Designing a minibinder for a Desulfovibrionales response regulator

We start with a 75-residue helical minibinder that rests its third and fourth helices, and the loop between them, against our target, a response regulator from Desulfovibrionales. All the structures and binding outcomes here are computed, not measured.

The target: MDAINVLLIDDEEAFVTTLQERLELRGLNARVALDGRTGLQMIEADPPDVVVLDLRMPGISGTDVLRRIRAQWPGMPVIMLSGHGSDQDFESCMNLGASVYHKKPLDIAVLLESILSVVQGPVPTL

The starting design: MDELRRAIRRAVEEVLEEEGRDASFEFVFEEVYRRALRLGFPVDRKEVRDRVHVYMAFSDGDFDDIEEILRRRYR

Structure prediction before any mutation:
């Protein structure tokens, strides 16, 4: 069974490259895009199993990227990350079709559980 | 340097405890950087900035893998 392919789209290089390395230590394949346009190009060239997408980025925003993913790849799960998101940001992302929304600071175990869930289907809850 | 990394990590926690967990990254970074200089560490401003950003961005409490990643990055 091949490892899960994750695309991380986030303009904060220190964070996203650290997250990439942490996910790879846990057996996932992780690629990084430092902006939304690059992320969309990478999805088109080699679709991942899941996208982890930062909400606030300069240039094309996280919500614009999410909208385009939902329009062009409706089966691709998107997990949103937000450094300081409002309840309105959460509602907007979920209404646009995000699979999961997490606030930073990020617990890697919670993110990994979400990745496994959206790729492999729902896991039983307690 | 283990002394430097422990000092930066401690300073981040101290500043967040003093100012609140919602303190801005820029405020926390500048304060941590100032404290590192005062203690006499041979600090690189980009390394401190990146470490502060990473320490503030993760909450899982086990930073051993983060510290190894950062050690290799800034050796």

At the center, the binder's loop residue F58 lies among target F15, T18, L19, R22 and L106, while its neighbors A57 and S59 form backbone hydrogen bonds with L106. Helix 3 covers target E12 and A14. Helix 4 pairs charges, with D60 and D65 facing target arginines and R73 facing target E21. Every substitution is in the binder, made on the best design so far, which I call the working design.

Round one brings S59F, D60E and L70F. S59 hydrogen-bonds to the target's P105–D107 loop, D60 pairs with target R22, and L70 grazes target T18. The result is a far poorer predicted binder. F59 keeps the backbone bond to L106 but loses serine's other hydrogen bonds, and E60 makes no lasting contact, so lost polar anchoring may be responsible.

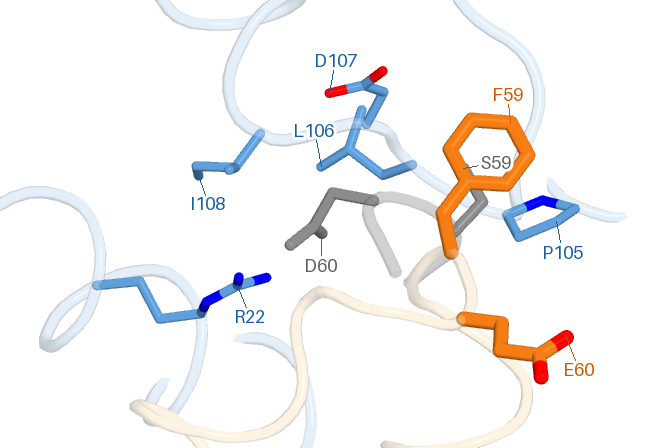
S59F and D60E near target R22 and P105–I108, with old side chains gray, new ones orange and target residues blue. In every panel, a dashed line is a polar contact in that particular model; the text counts only contacts that most of the models share.

Round two pairs S59P, at that same serine, with D65E, whose aspartate forms salt bridges with target R22 and R26. We get a poorer predicted binder. E65 keeps those bridges and reaches target L25, but proline cannot donate hydrogen bonds and touches only target P105, which may be too little here.

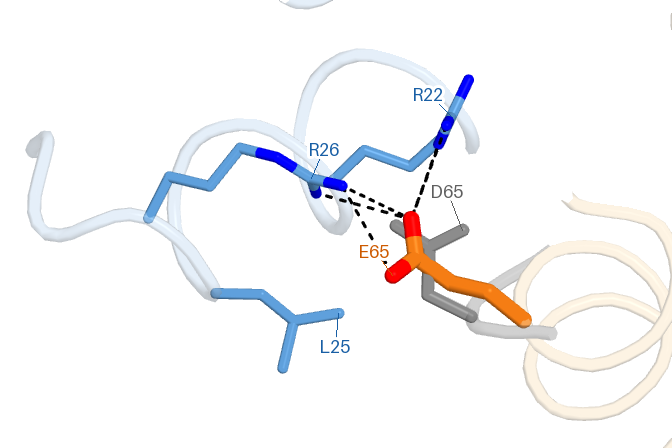
D65E beside target R22, L25 and R26.

Next come D50Y, F58Y and L70R. D50 rests on target A14, F58 fills the central patch, and L70 is peripheral. This is a far poorer predicted binder, with no reliable placement on the target. Burying tyrosine's hydroxyl in a greasy patch is one possible cost.

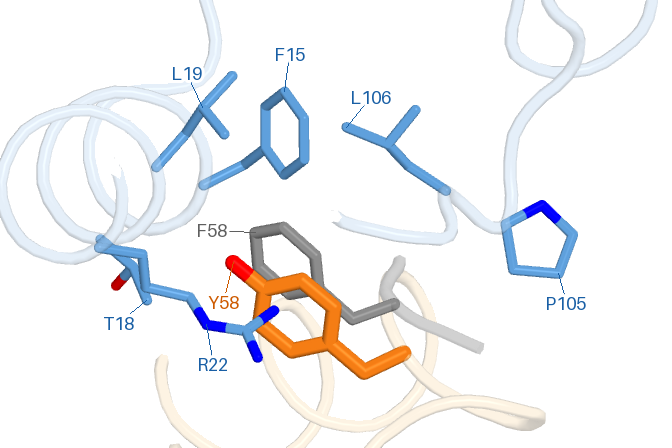
F58Y, overlaid on the earlier pose, among target F15, L19, R22 and L106.

Round four combines D50F, A57I, I66T and L70T. The old residues meet target A14, F15, R22 and, faintly, T18, respectively. Predicted binding is far poorer, and the complex is uncertain. Branched isoleucine may fit badly where alanine bonds to the target backbone, though any of these substitutions could contribute.

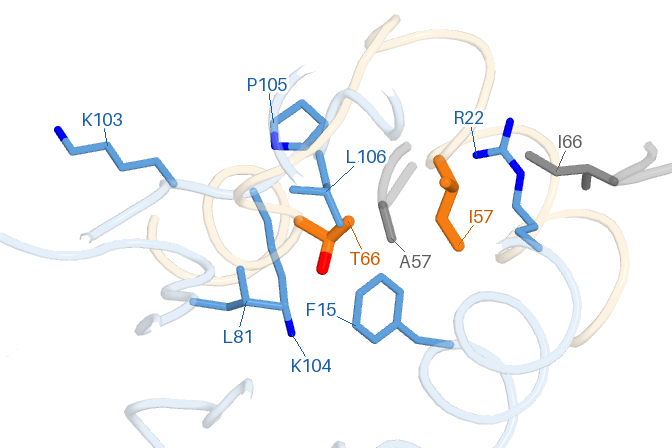
A57I and I66T, overlaid on the earlier pose, near target F15, R22 and L106.

Round five tries D65E with I69M, both on helix 4. D65 faces the target arginines, and I69 lies against target E21 and R22. The variant is a poorer predicted binder. Yet M69 keeps those partners and E65 holds its salt bridges, so the contacts do not explain the drop.

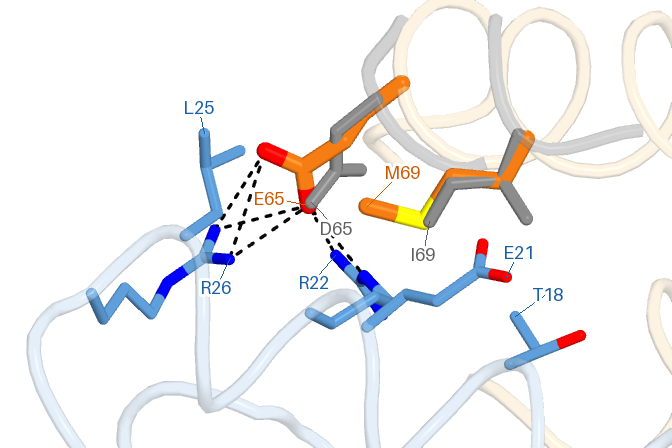
D65E and I69M beside target E21, R22, L25 and R26.

In round six we have V54L, I69E and R73K. V54 covers target A14 and T18, I69 touches target E21, and R73 pairs with E21 while hydrogen-bonding to target T17 and T18. Out comes a far poorer predicted binder, without a dependable pose. Glutamate may repel E21, and lysine offers fewer hydrogen-bonding options than arginine.

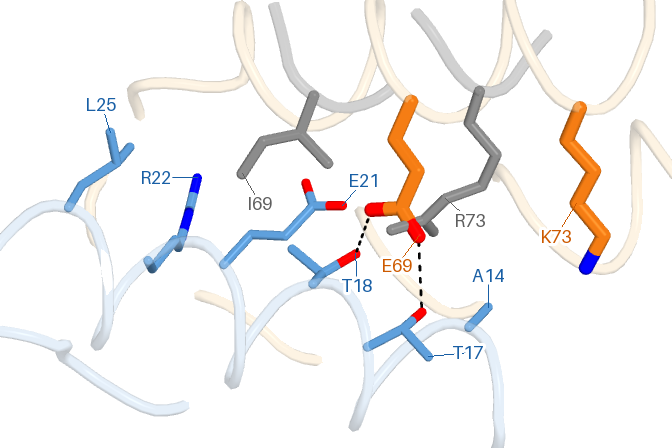
I69E and R73K near target T17, T18, E21 and R22.

Round seven makes A57S, D62E and D65E. A57 touches target F15 and bonds to L106, D62 only brushes target R22, and D65 pairs with R22 and R26. This is a better predicted binder, and it becomes the working design. S57 keeps alanine's contacts, E62 stays marginal, E65 adds target L25, and binder I69 gains target T18. Since D65E also appeared in poorer variants, the benefit may come from its companions or from the combination.

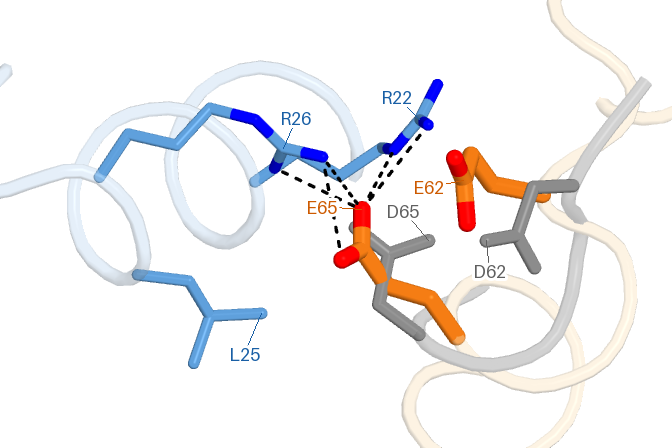
D65E and D62E with target R22, L25 and R26.

Round eight adds S59P and I66V, replacing the serine bonded to the target loop and an isoleucine lying on target R22. It yields a far poorer predicted binder. V66 still touches R22 and P59 lies along the loop, but binder F58 loses target L106, V54 loses target T18, and D60 loses its salt bridge. That suggests a loosened center.

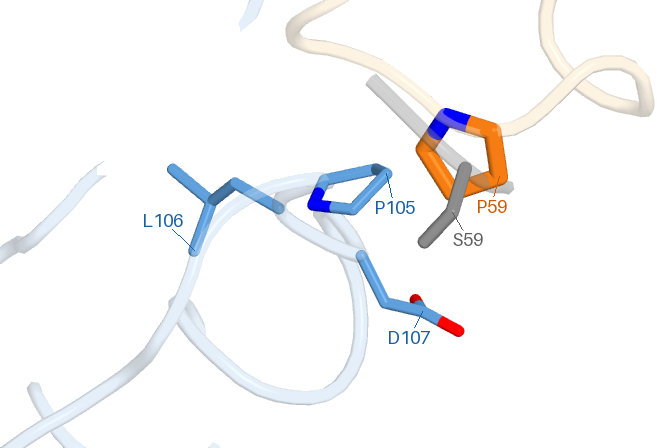
S59P against target P105, L106 and D107.

Round nine brings H53L, Y55F, F63W and I66V. H53, on helix 3, touches target E12, and I66 touches target R22, while Y55 and F63 have no consistent target partner. We obtain a better predicted binder and carry all four forward. L53 and V66 keep the same partners, and binder R49 gains a salt bridge to E12. That bridge may help, as may changed packing within the binder.

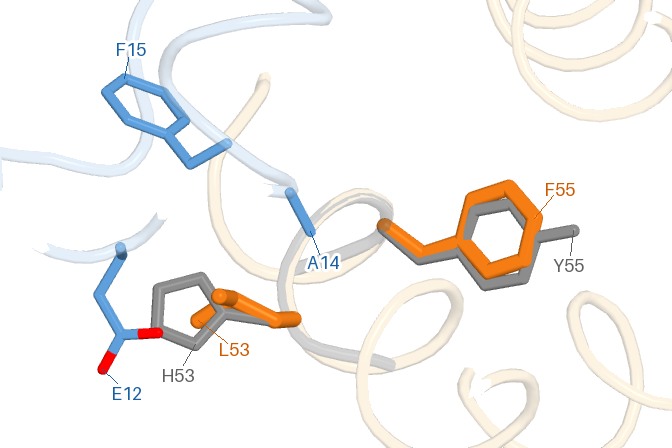
H53L and Y55F with target E12, A14 and F15.

Round ten tests M56I, F58W, D60H and L70A. M56 and L70 only skim the target, F58 is central, and D60 engages target R22, D107 and I108. The variant is a poorer predicted binder. W58 gains target I108 but loses T18, and H60 disengages. The larger ring may shift the binder's loop, since S59 also loses its hydrogen bond to D107.

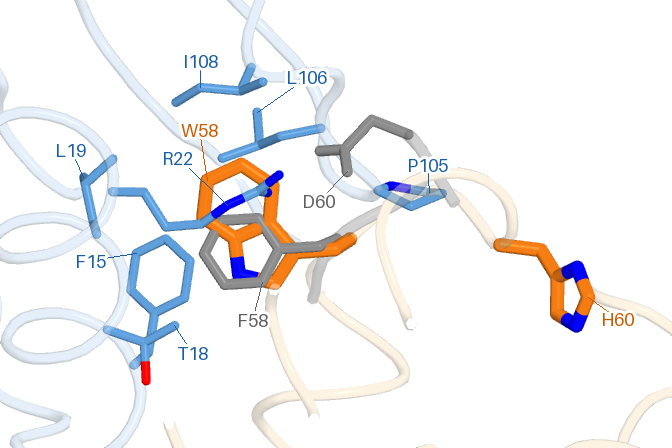
F58W and D60H among target F15, T18, R22, L106 and I108.

Round eleven uses F58E, D60E and I69N, changing the central ring, the aspartate paired with target R22, and the isoleucine over target T18 and E21. A far poorer predicted binder results, with no trustworthy arrangement. Putting a charge into the hydrophobic patch is probably costly.

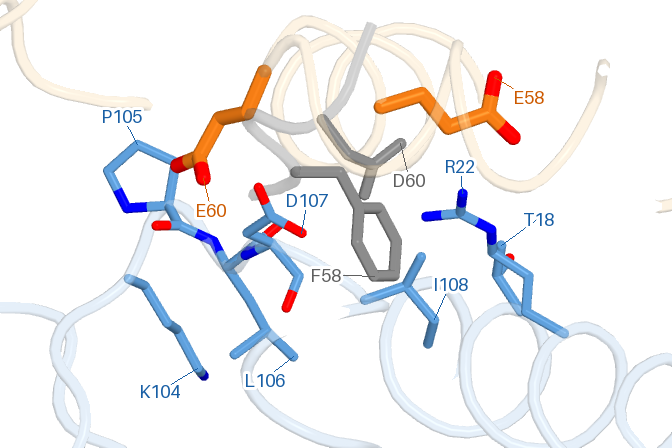
F58E and D60E, overlaid on the earlier pose, near target R22, L106 and D107.

Round twelve combines L39E, R49E, F58A and S59F. L39 makes no regular target contact, R49 pairs with target E12, and F58 and S59 hold the central patch and target loop. Predicted binding is far poorer, and the placement is unresolved. Alanine would leave the patch largely empty, and E49 could repel E12.

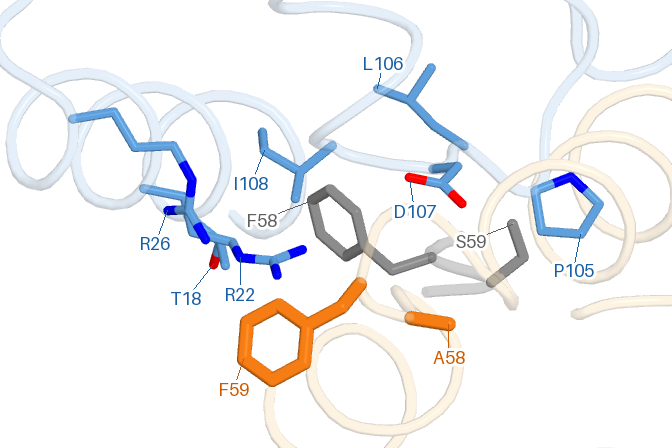
F58A and S59F, overlaid on the earlier pose, near target T18, R22 and P105–I108.

In round thirteen, the substitutions are E13R, F25L and S59P. Binder E13 and F25, on helices 1 and 2, lack stable target contacts, while S59 bonds to the target loop. The variant is about as good a predicted binder as the working design, which stays. P59 spans target P105, L106 and D107, and binder E62 settles against target R22 as D60 gives up its salt bridge. Gains and losses may roughly cancel.

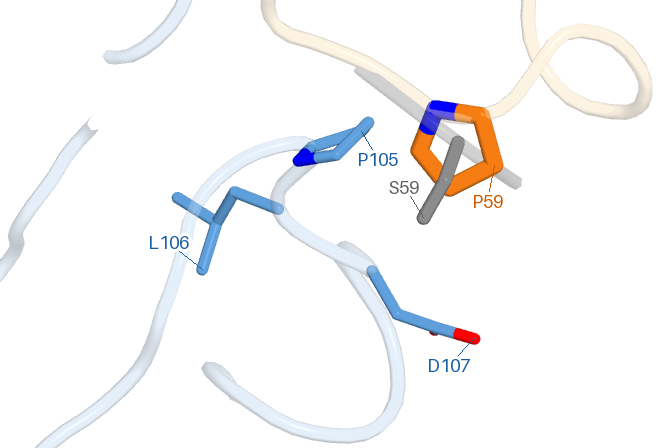
S59P beside target P105, L106 and D107.

Round fourteen introduces F58D, D60E and V66E, all replacing residues that contact target R22. This makes a far poorer predicted binder, with no convincing pose. Acids might seem suited to an arginine, but these remove nonpolar packing and may crowd negative charge near target D107.

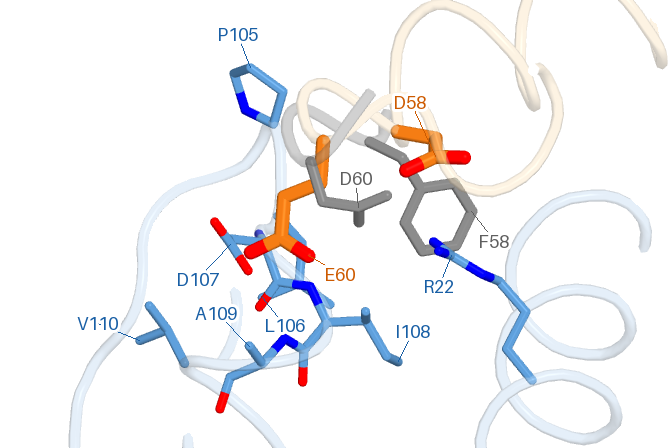
F58D and D60E, overlaid on the earlier pose, near target R22, L106, D107 and I108.

Round fifteen pairs R51M with S59P. R51, on helix 3, has no persistent target partner, and S59 still hydrogen-bonds to the target loop. Here we get a better predicted binder, our new working design. M51 also stays off the target, P59 lies along P105–D107, and binder E62 touches target R22 and hydrogen-bonds to the backbone of target I108. D60 loses its salt bridge and its closeness to target D107, though E62 now approaches that like charge. Proline has now accompanied poorer, unchanged and better outcomes, so its value seems to depend on the rest of the binder, perhaps including an indirect effect of M51.

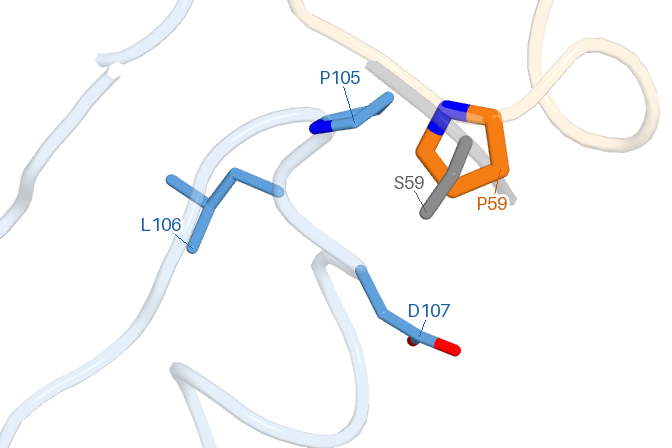
S59P alongside target P105, L106 and D107.

Round sixteen makes S24N, M56V, P59F and I69A. S24 is off the interface, M56 brushes target P105, P59 lines the target loop, and I69 covers target T18, E21 and R22. The outcome is a far poorer predicted binder. F59 keeps proline's partners, but A69 reaches only T18. Binder R73 turns to target E13, losing A14, T18 and E21, which suggests that helix 4 is less well seated.

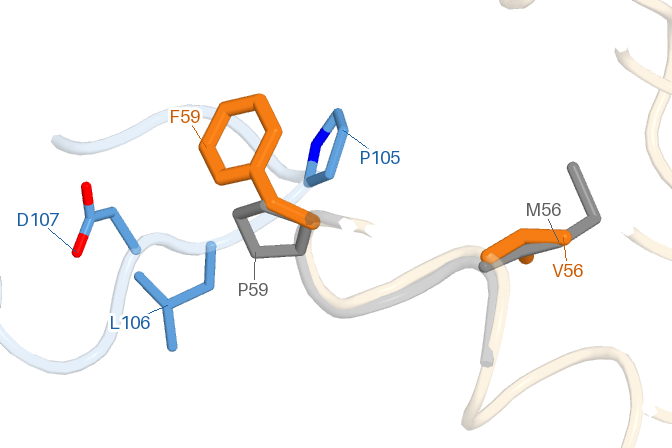
P59F and M56V near target P105, L106 and D107.

Round seventeen tries S57M and P59F, where serine touches target F15 and proline lines the target loop. This gives a poorer predicted binder. The old contacts survive and M57 even adds target K104, so contacts alone offer no explanation. Extra bulk may strain this turn.

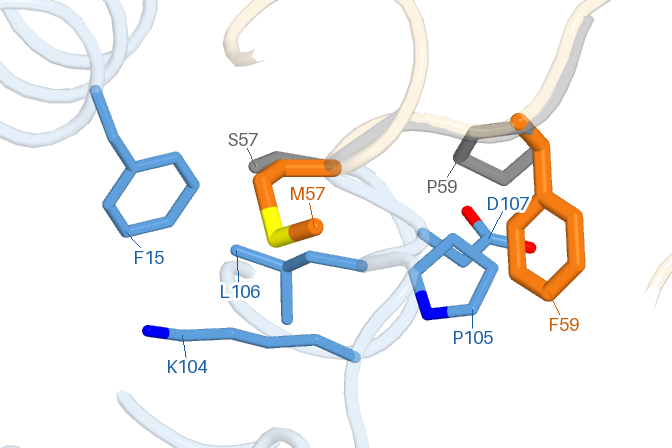
S57M and P59F with target F15 and K104–D107.

Round eighteen brings R49F, E65F, R72E and R73K. Each old residue forms a salt bridge: R49 with target E12, E65 with target R22 and R26, and R72 and R73 with target E21. We get a far poorer predicted binder whose position is uncertain. Removing or reversing complementary charges is the likely cause.

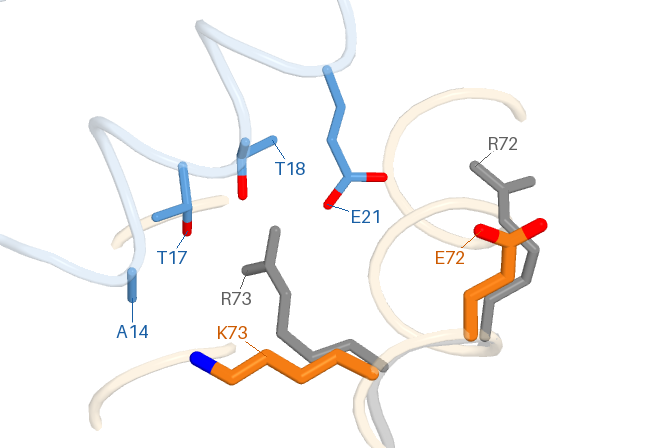
R73K and R72E, overlaid on the earlier pose, near target A14, T17, T18 and E21.

Round nineteen pairs V54L with R73Q. V54 sits on target A14 and T18, and R73 bonds to both as well as to target T17 and E21. The variant is a far poorer predicted binder and cannot be placed reliably. Glutamine cannot form the salt bridge, and leucine may crowd the target helix, but we cannot separate these effects.

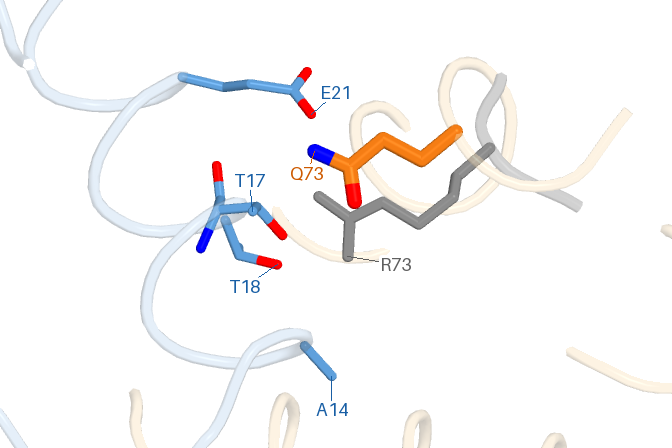
R73Q, overlaid on the earlier pose, near target A14, T17, T18 and E21.

The best design overall comes from round fifteen. It carries R51M, H53L, Y55F, A57S, S59P, D62E, F63W, D65E and I66V, and it is a far better predicted binder than the start, with a confidently modelled interface.

Its sequence: MDELRRAIRRAVEEVLEEEGRDASFEFVFEEVYRRALRLGFPVDRKEVRDMVLVFMSFPDGEWDEVEEILRRRYR

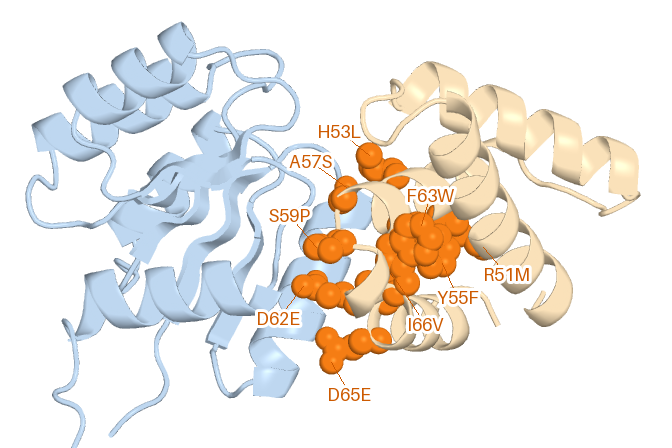
The final complex, with the target pale blue, the binder pale orange, and side chains that differ from the start as orange spheres.

So what does this target want? Substitutions always came in groups, so the lessons for single positions are inferences. The predictions favor phenylalanine at binder position 58, against target F15, L19 and L106. Beside it they favor a small residue at 57, whose backbone bonds to L106, and serine or, in the right setting, proline at 59. Compact nonpolar side chains, as in binder V54, V66 and I69, cover the target helix from A14 to R22.

Around that center, the predictions favor complementary charges: binder R49 for target E12, binder E62 and E65 for the target's R22 and R26 patch, and binder R72 and R73 for target E21, with R73 also hydrogen-bonding to target T17 and T18. They disfavor designs that replace F58, I69 or R73, enlarge V54, put bulky side chains at 57 or 59, or strip away those charge pairs.